# Side-chain substitutions in a nanobody modelled against a Pseudonocardiaceae nitroreductase

The site on this Pseudonocardiaceae nitroreductase poses a mixed chemical problem. Small nonpolar residues lie among acidic and basic side chains, across helices and neighbouring strands. A binder must cover the nonpolar surface while giving polar partners to the charged groups it shields from water. All structures and binding effects described here are computed, and none is measured.

Target sequence: MYRTVLEVVGTNDDEYVVVAGLGAGADWFRNIQARPPVEVIVGRCRFPAEHRVLGEDEAVAVIAGYEHRNRLAGPLVRFALGKLLGWRYDGSDLARRRMAIQLPLVGLRPRS

Starting nanobody (VHH) sequence: QVQLVESGGGLVQAGGSLRLSCAASGFTLDDGYTHWYRQAPGKEREWVAAINDGGSGTHYADSVKGRFTISRDNAKNTVYLQMNSLKPEDTAVYYCNVITYNDDGGYDNYWGQGTQVTVSS

Backbone model:
């Protein structure tokens, strides 16, 4: 059984969006592509999930929303993203798009 | 009630211009990203242009760069796509897409129903 803790960067209805490709997250993303189904735990809820990879434009908007929501800690958030990405993340639209290409965003929602 | 209503499509000769509008109701456009997409018959939907939540960040597909301009009027809660020097290849249904976000971590992804643009030679 593989378990990975992932930060939710956005939600849409019953879909939770996470960033794939970060360390254990990169292995996690490769594993779910090879071996669905996935079980997700959010708070007290546990459910089998299906996944999708967000398109580049949707991902950029979700990342922008995450930064907006965390705007009071904006410099810290940008610094942390830069460390994870390996380059200076300045919060521009270009930087967000570059991030979205390097680190795919994955939507997880309950299997119907 | 949330709505996105596109307008301004029609038939135009090559070299002509059109201005598409995307009017939003039930939410404010400056709380999200607005995109224009287009889909020609038998082709996959393709991204055309985007304007960020601040209104100053604009981006364009290479195929339309220099000919199309995206803009926003916050007072009218409307995004525009000014299309100049139109070519037959620009013929498609044009869709407005808005991805909004809020402070509780949710976001919504809204699509308009589309407006037809036909460029004759």

Numbering runs sequentially along each chain and follows no antibody scheme. Substitutions are always in the binder, and target residues are labelled as such. Each mutant is built on and compared with the template, the best design up to that point.

## 1. D31→N

If the binder takes on D31→N, its engagement with the target will likely be enhanced. Neither side chain at this CDR1 position makes a lasting contact. Elsewhere, binder I99 gains contact with target D57, and binder D53 moves near the like-charged target D93. Removing a negative charge may help beside an acidic surface, but the contacts do not establish the cause. N31 enters the template.

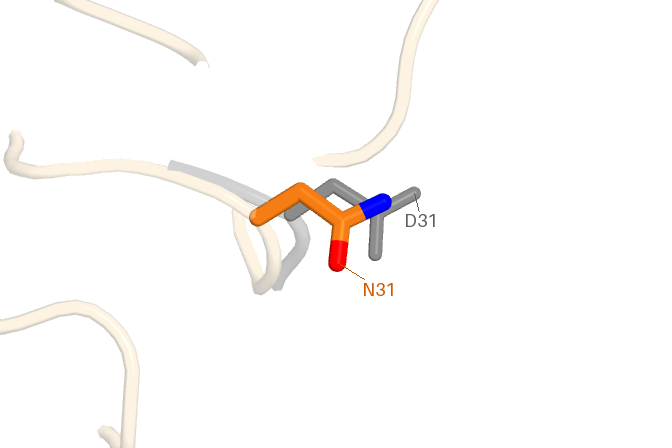
D31→N, with no target residue near enough to draw; close-ups show old side chains in gray, new ones in orange and target residues in blue. Each close-up shows one of several predicted models, with close polar atoms joined by dashes; the text goes by what most predictions agree on, which may be fewer bonds.

## 2. G57→S

With the template as the baseline, G57→S keeps predicted affinity about level. Glycine and serine at this CDR2 position both only graze target D93. The small hydroxyl side chain appears to fit without adding anything useful, and the template keeps glycine.

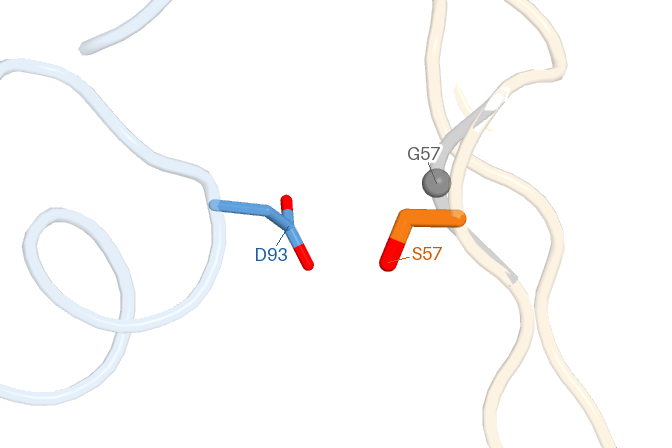
G57→S beside target D93.

## 3. Y33→L

The computed verdict on Y33→L is strongly destabilizing for binding. In CDR1, the tyrosine rests against target V60, A61, A64 and D93 and hydrogen-bonds to target D93 and R96. The mutant cannot be placed reliably on the target. Leucine offers neither a flat ring nor a hydroxyl, so it probably cannot serve the nonpolar patch and its charged rim together.

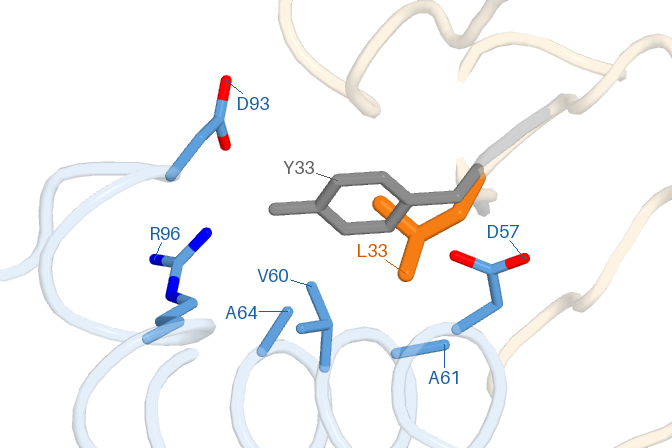
Y33→L, overlaid on the template's pose, with target D57, V60, A61, A64, D93 and R96.

## 4. Y107→N

In the model, Y107→N renders the binder far less sticky toward the target. This CDR3 tyrosine lies between strand and helix, against target G10, T11, N12, V17, E58 and V62. Its backbone hydrogen-bonds to target T11 and N12, and its side chain to target E15 and E58. No dependable bound arrangement emerges with asparagine, which is presumably too short and polar to fill this space.

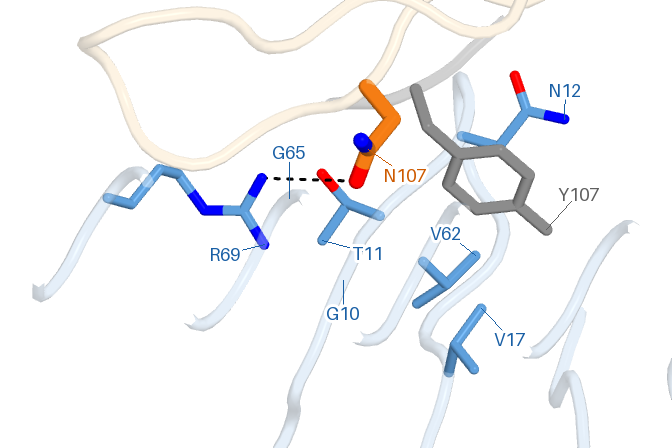
Y107→N with target G10, T11, N12, V17, V62, G65 and R69.

## 5. Y107→G

With Y107→G, engagement with the target will likely be severely impaired. Glycine gives up the ring's contacts and the hydroxyl's bonds to target E15 and E58, and the binder's position becomes uncertain. Backbone pairing with target T11 remains chemically possible, which suggests that it is insufficient without the side chain.

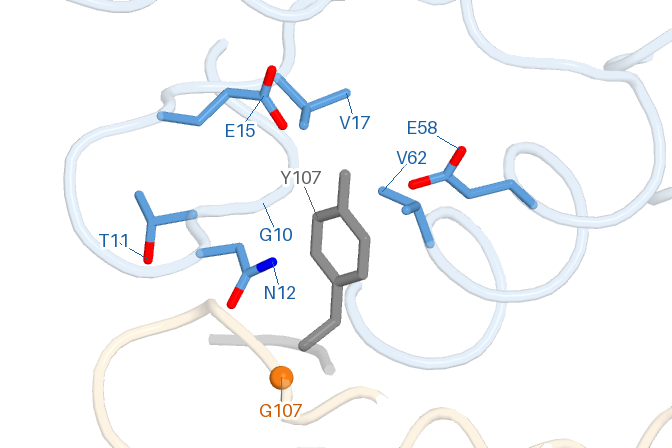
Y107→G with target G10, T11, N12, E15, V17, E58 and V62.

## 6. G57→Y

Relative to the template, G57→Y lowers predicted affinity. Where glycine skims target D93, tyrosine lies against target D93 and L94. However, binder I99 loses target D57, and binder D53 moves away from target D93. Since serine is tolerated here, the bulkier ring may shift the binder, making its new contact at the expense of the wider fit.

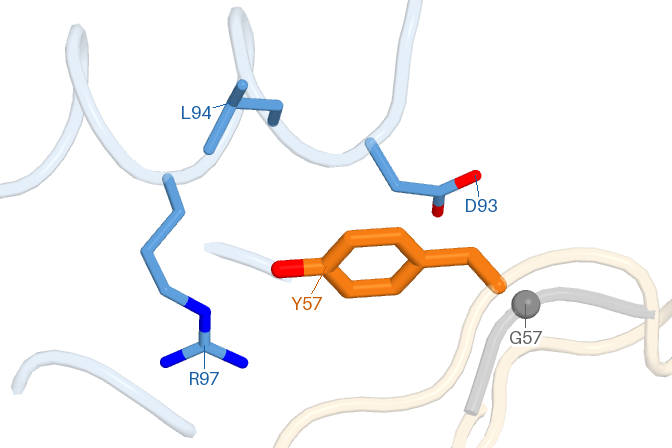
G57→Y with target D93, L94 and R97.

## 7. N31→D + G54→D + N102→G

The combination N31→D + G54→D + N102→G is computed to destabilize binding. Positions 31 and 54 remain without persistent contacts, and CDR3 position 102 only brushes target R69 before and after. Binder N52 loses its hydrogen bond to target D93, binder D53 withdraws from that residue, and binder I99 loses target D57. Reversing the favorable D31→N plausibly contributes, but the three effects cannot be separated.

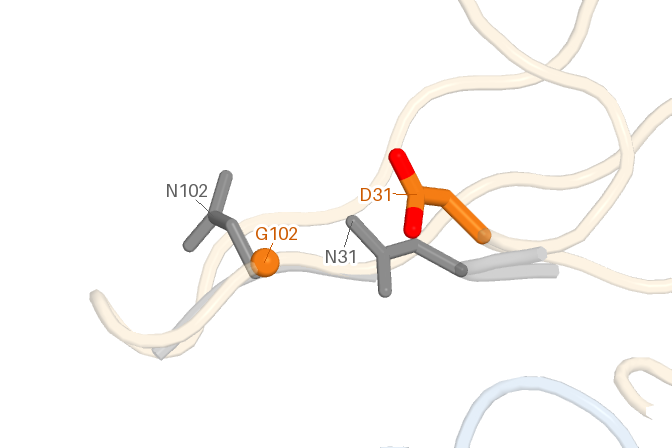
N102→G and N31→D, with no target residue near enough to draw.

## 8. G106→S

G106→S renders the modelled binder stickier toward the target. Both residues make only glancing contact with target T11, so no new interaction explains the gain. Position 106 lies between binder G105 and Y107, whose backbones both pair with that threonine, and serine may steady this stretch by being less flexible than glycine. S106 joins N31 in the template.

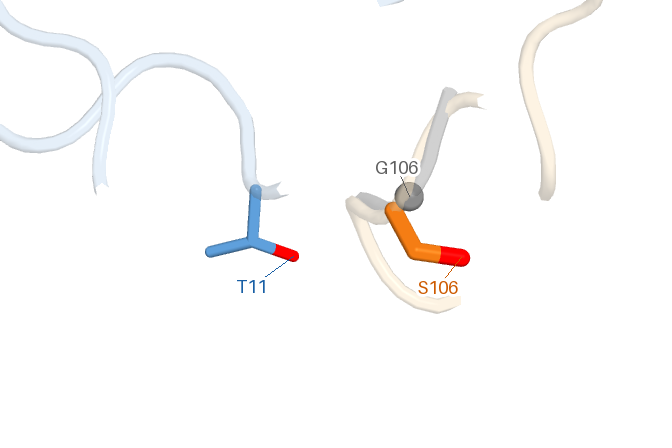
G106→S beside target T11.

## 9. Y107→N

If the updated template takes on Y107→N, its engagement will likely be greatly weakened. The tyrosine still contacts target T11, N12, V17, E58 and V62 and hydrogen-bonds to T11, N12 and E58 among them. Asparagine again leaves the complex poorly defined, so S106 does not appear to compensate for the missing ring.

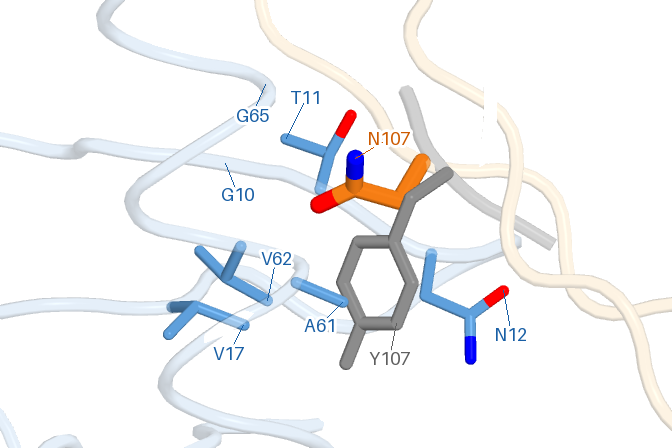
Y107→N with target G10, T11, N12, V17, A61, V62 and G65.

## 10. G105→F + Y107→D + N109→R

Against the template, G105→F + Y107→D + N109→R sharply lowers predicted affinity. F105 loses glycine's backbone bond to target T11 and only skims target V8, G10, T11 and R69. D107 keeps its backbone bond to target T11 and forms a salt bridge with target R69, but gives up the tyrosine's other contacts. Where N109 grazes target N12 and E58, R109 rests against the former and forms a salt bridge with the latter, while approaching the positive target R52.

Elsewhere, binder W47 gains contact with target D57 as binder Y37 loses its hydrogen bond there, and binder H59 bonds to target D93 and R97. The new polar contacts apparently fail to offset the losses. Removal of Y107 is a likely contributor, given the single substitutions there.

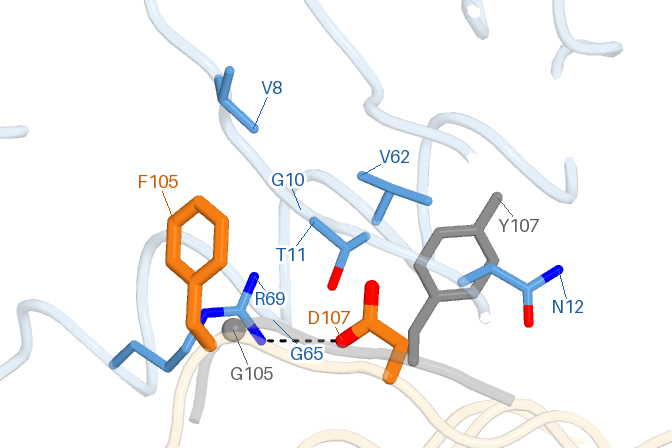
Y107→D and G105→F with target V8, G10, T11, N12, V62, G65 and R69.

## 11. Y101→F + D104→N + Y107→F

Together, Y101→F + D104→N + Y107→F are predicted to be strongly destabilizing for binding. In the template, CDR3 residue Y101 covers target A64, G65 and H68, D104 brushes target R69, and Y107 hydrogen-bonds to target E58. The mutant has no trustworthy placement despite retaining both rings. Loss of either hydroxyl, or of the charge near target R69, could be responsible.

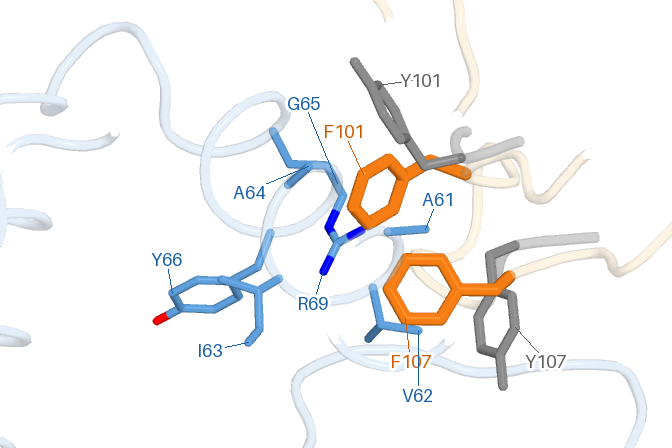
Y107→F and Y101→F, overlaid on the template's pose, with target A61, V62, I63, A64, G65, Y66 and R69.

## 12. H35→R + Y101→L + S106→H

In the model, H35→R + Y101→L + S106→H makes the binder much less sticky. The substitutions affect H35 against target D57, Y101 on the target helix, and S106 beside target T11, and the mutant's contacts cannot be assigned reliably. Arginine could in principle pair with the aspartate, but any such benefit is hidden by its own bulk or by the accompanying changes.

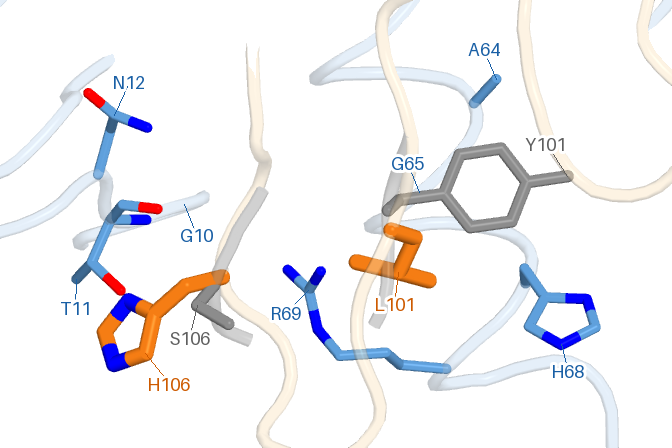
Y101→L and S106→H, overlaid on the template's pose, with target G10, T11, N12, A64, G65, H68 and R69.

## 13. G54→D + T100→R + D108→G

If the binder takes on G54→D + T100→R + D108→G, its engagement will likely be enhanced. Positions 54 in CDR2 and 100 in CDR3 have no stable contact before or after. Position 108 loses a marginal contact with target N12, and binder Y107 loses its backbone bond to that residue.

The contacts do not explain the gain. A more positive CDR3 may suit the nearby target acids, or the loop's shape may change. No single substitution can be credited, and G54→D also occurs in mutant 7, which has weaker predicted binding. All three enter the template.

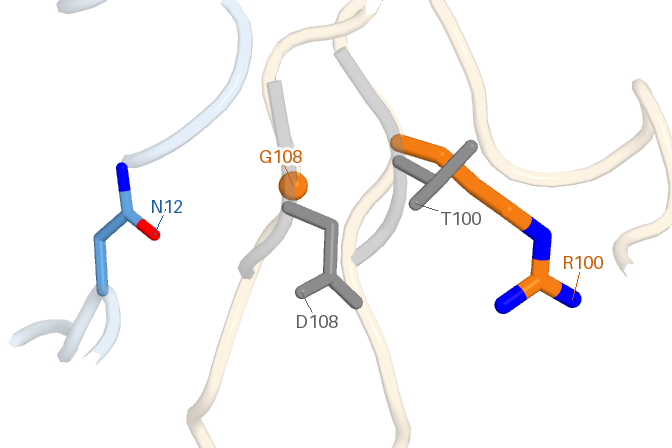
D108→G and T100→R with target N12.

## 14. D30→S

With the new template as the baseline, D30→S lowers predicted affinity. Neither residue at this CDR1 position holds a contact, and binder G105 actually gains a backbone hydrogen bond to target T11. The contacts leave the decline unexplained. Set beside D31→N, it shows that removing negative charge is no general route to improvement.

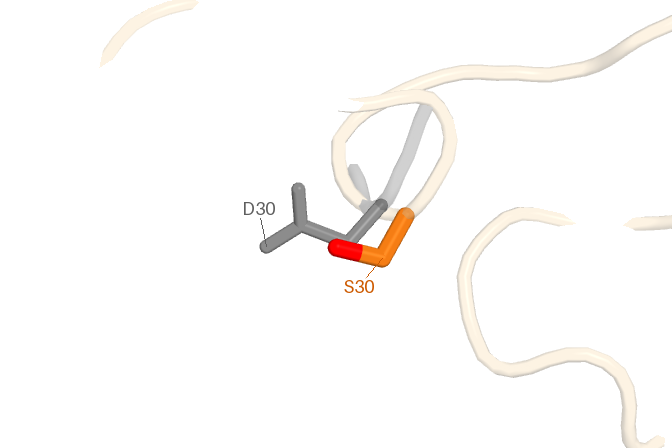
D30→S, with no target residue near enough to draw.

## 15. G57→S

The computed verdict on G57→S in this template is neutral for binding. Serine now sits against target D93, which glycine only skims, but the closer contact brings no evident benefit. Glycine stays.

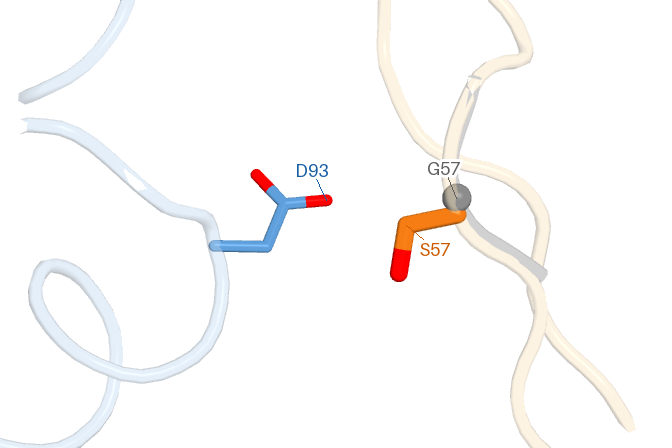
G57→S next to target D93.

## 16. H35→E + N52→Y + S106→W

H35→E + N52→Y + S106→W leaves the modelled binder far less sticky, with no well-defined bound position. Glutamate puts a negative charge where histidine meets target D57. Tyrosine replaces the compact CDR2 amide that hydrogen-bonds to target D93, and tryptophan adds considerable bulk beside target T11. Repulsion, a lost bond and crowding are all plausible causes.

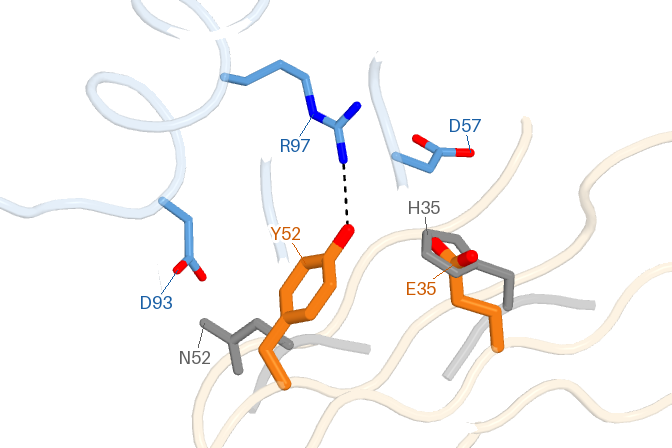
N52→Y and H35→E with target D57, D93 and R97.

## 17. Y101→L

With Y101→L alone, engagement will likely be severely impaired. Tyrosine covers target A64, G65 and H68, whereas the leucine mutant finds no convincing placement. Alanine and glycine leave a shallow helix surface that probably suits a flat ring better than a branched chain. This substitution could by itself account for the outcome of mutant 12.

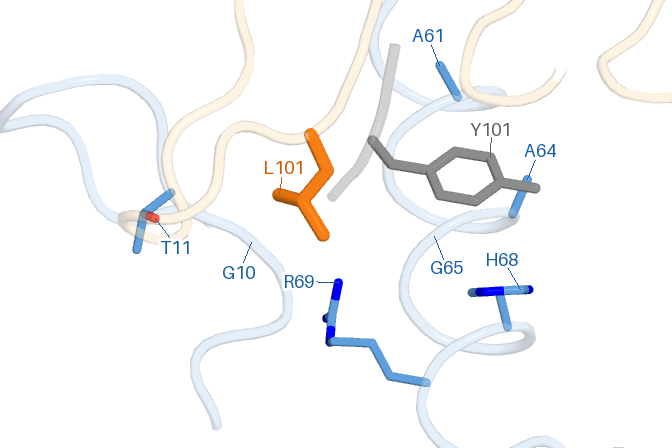
Y101→L, overlaid on the template's pose, with target G10, T11, A61, A64, G65, H68 and R69.

## 18. S106→L

Compared with the template, S106→L greatly lowers predicted affinity. Serine makes only light contact with target T11, yet leucine leaves the binder's placement unresolved. A larger residue may crowd the loop or disturb the flanking backbone bonds, an inference consistent with the combinations containing histidine or tryptophan here.

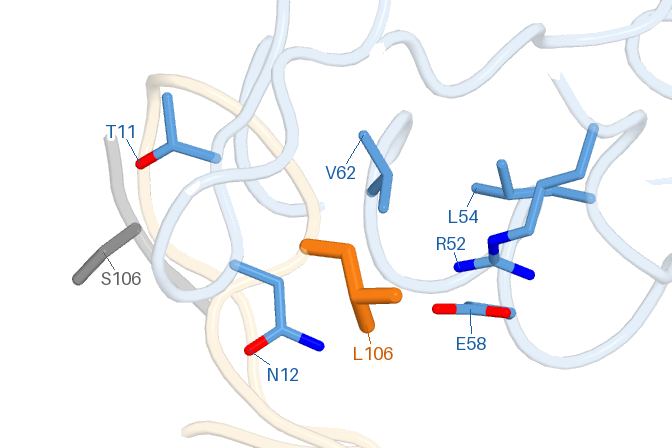
S106→L, overlaid on the template's pose, with target T11, N12, R52, L54, E58 and V62.

## 19. Y101→I

Y101→I is computed to be strongly destabilizing for binding. Like leucine, isoleucine yields no reliable complex in place of the tyrosine's contacts with target A64, G65 and H68. Hydrophobicity alone therefore seems insufficient, although the hydroxyl's role remains unresolved.

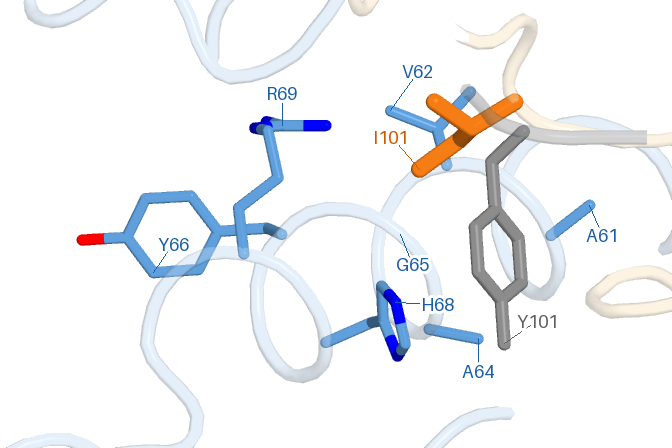
Y101→I, overlaid on the template's pose, with target A61, V62, A64, G65, Y66, H68 and R69.

## The resulting design

The best design is mutant 13, carrying D31→N + G54→D + T100→R + G106→S + D108→G. Its predicted binding is far better than that of the starting nanobody, and its interface is modelled with moderate confidence.

Final sequence: QVQLVESGGGLVQAGGSLRLSCAASGFTLDNGYTHWYRQAPGKEREWVAAINDDGSGTHYADSVKGRFTISRDNAKNTVYLQMNSLKPEDTAVYYCNVIRYNDDGSYGNYWGQGTQVTVSS

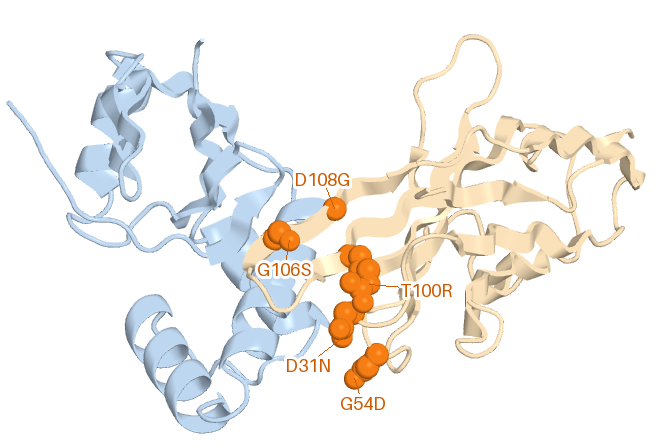
The whole final complex, with the target in pale blue, the binder in pale orange and side chains that differ from the start as orange spheres.

## What the predictions favor

The predictions favor three binder tyrosines. Y33 spans target V60, A61 and A64 while bonding to target D93 and R96. Y101 covers the helix at target A64, G65 and H68. Y107 fits against target V17 and V62, bonds to target E58 and, with binder G105, pairs with the backbone of target T11.

Supporting contacts are best retained, although none is tested alone. Binder H35, I99 and the framework residue Y37 meet target D57, binder N52 and D103 hydrogen-bond to target D93 and H68 respectively, and binder D53 forms a salt bridge with target R96 despite lying near target D93.

The computed gains come from positions with little or no direct contact. They favor asparagine at binder position 31, serine at 106, and D54, R100 and G108 as a set, with D30 kept and position 57 left small. The changes to avoid are aliphatic replacements at 33 or 101, small replacements at 107, and bulk at 57 or 106.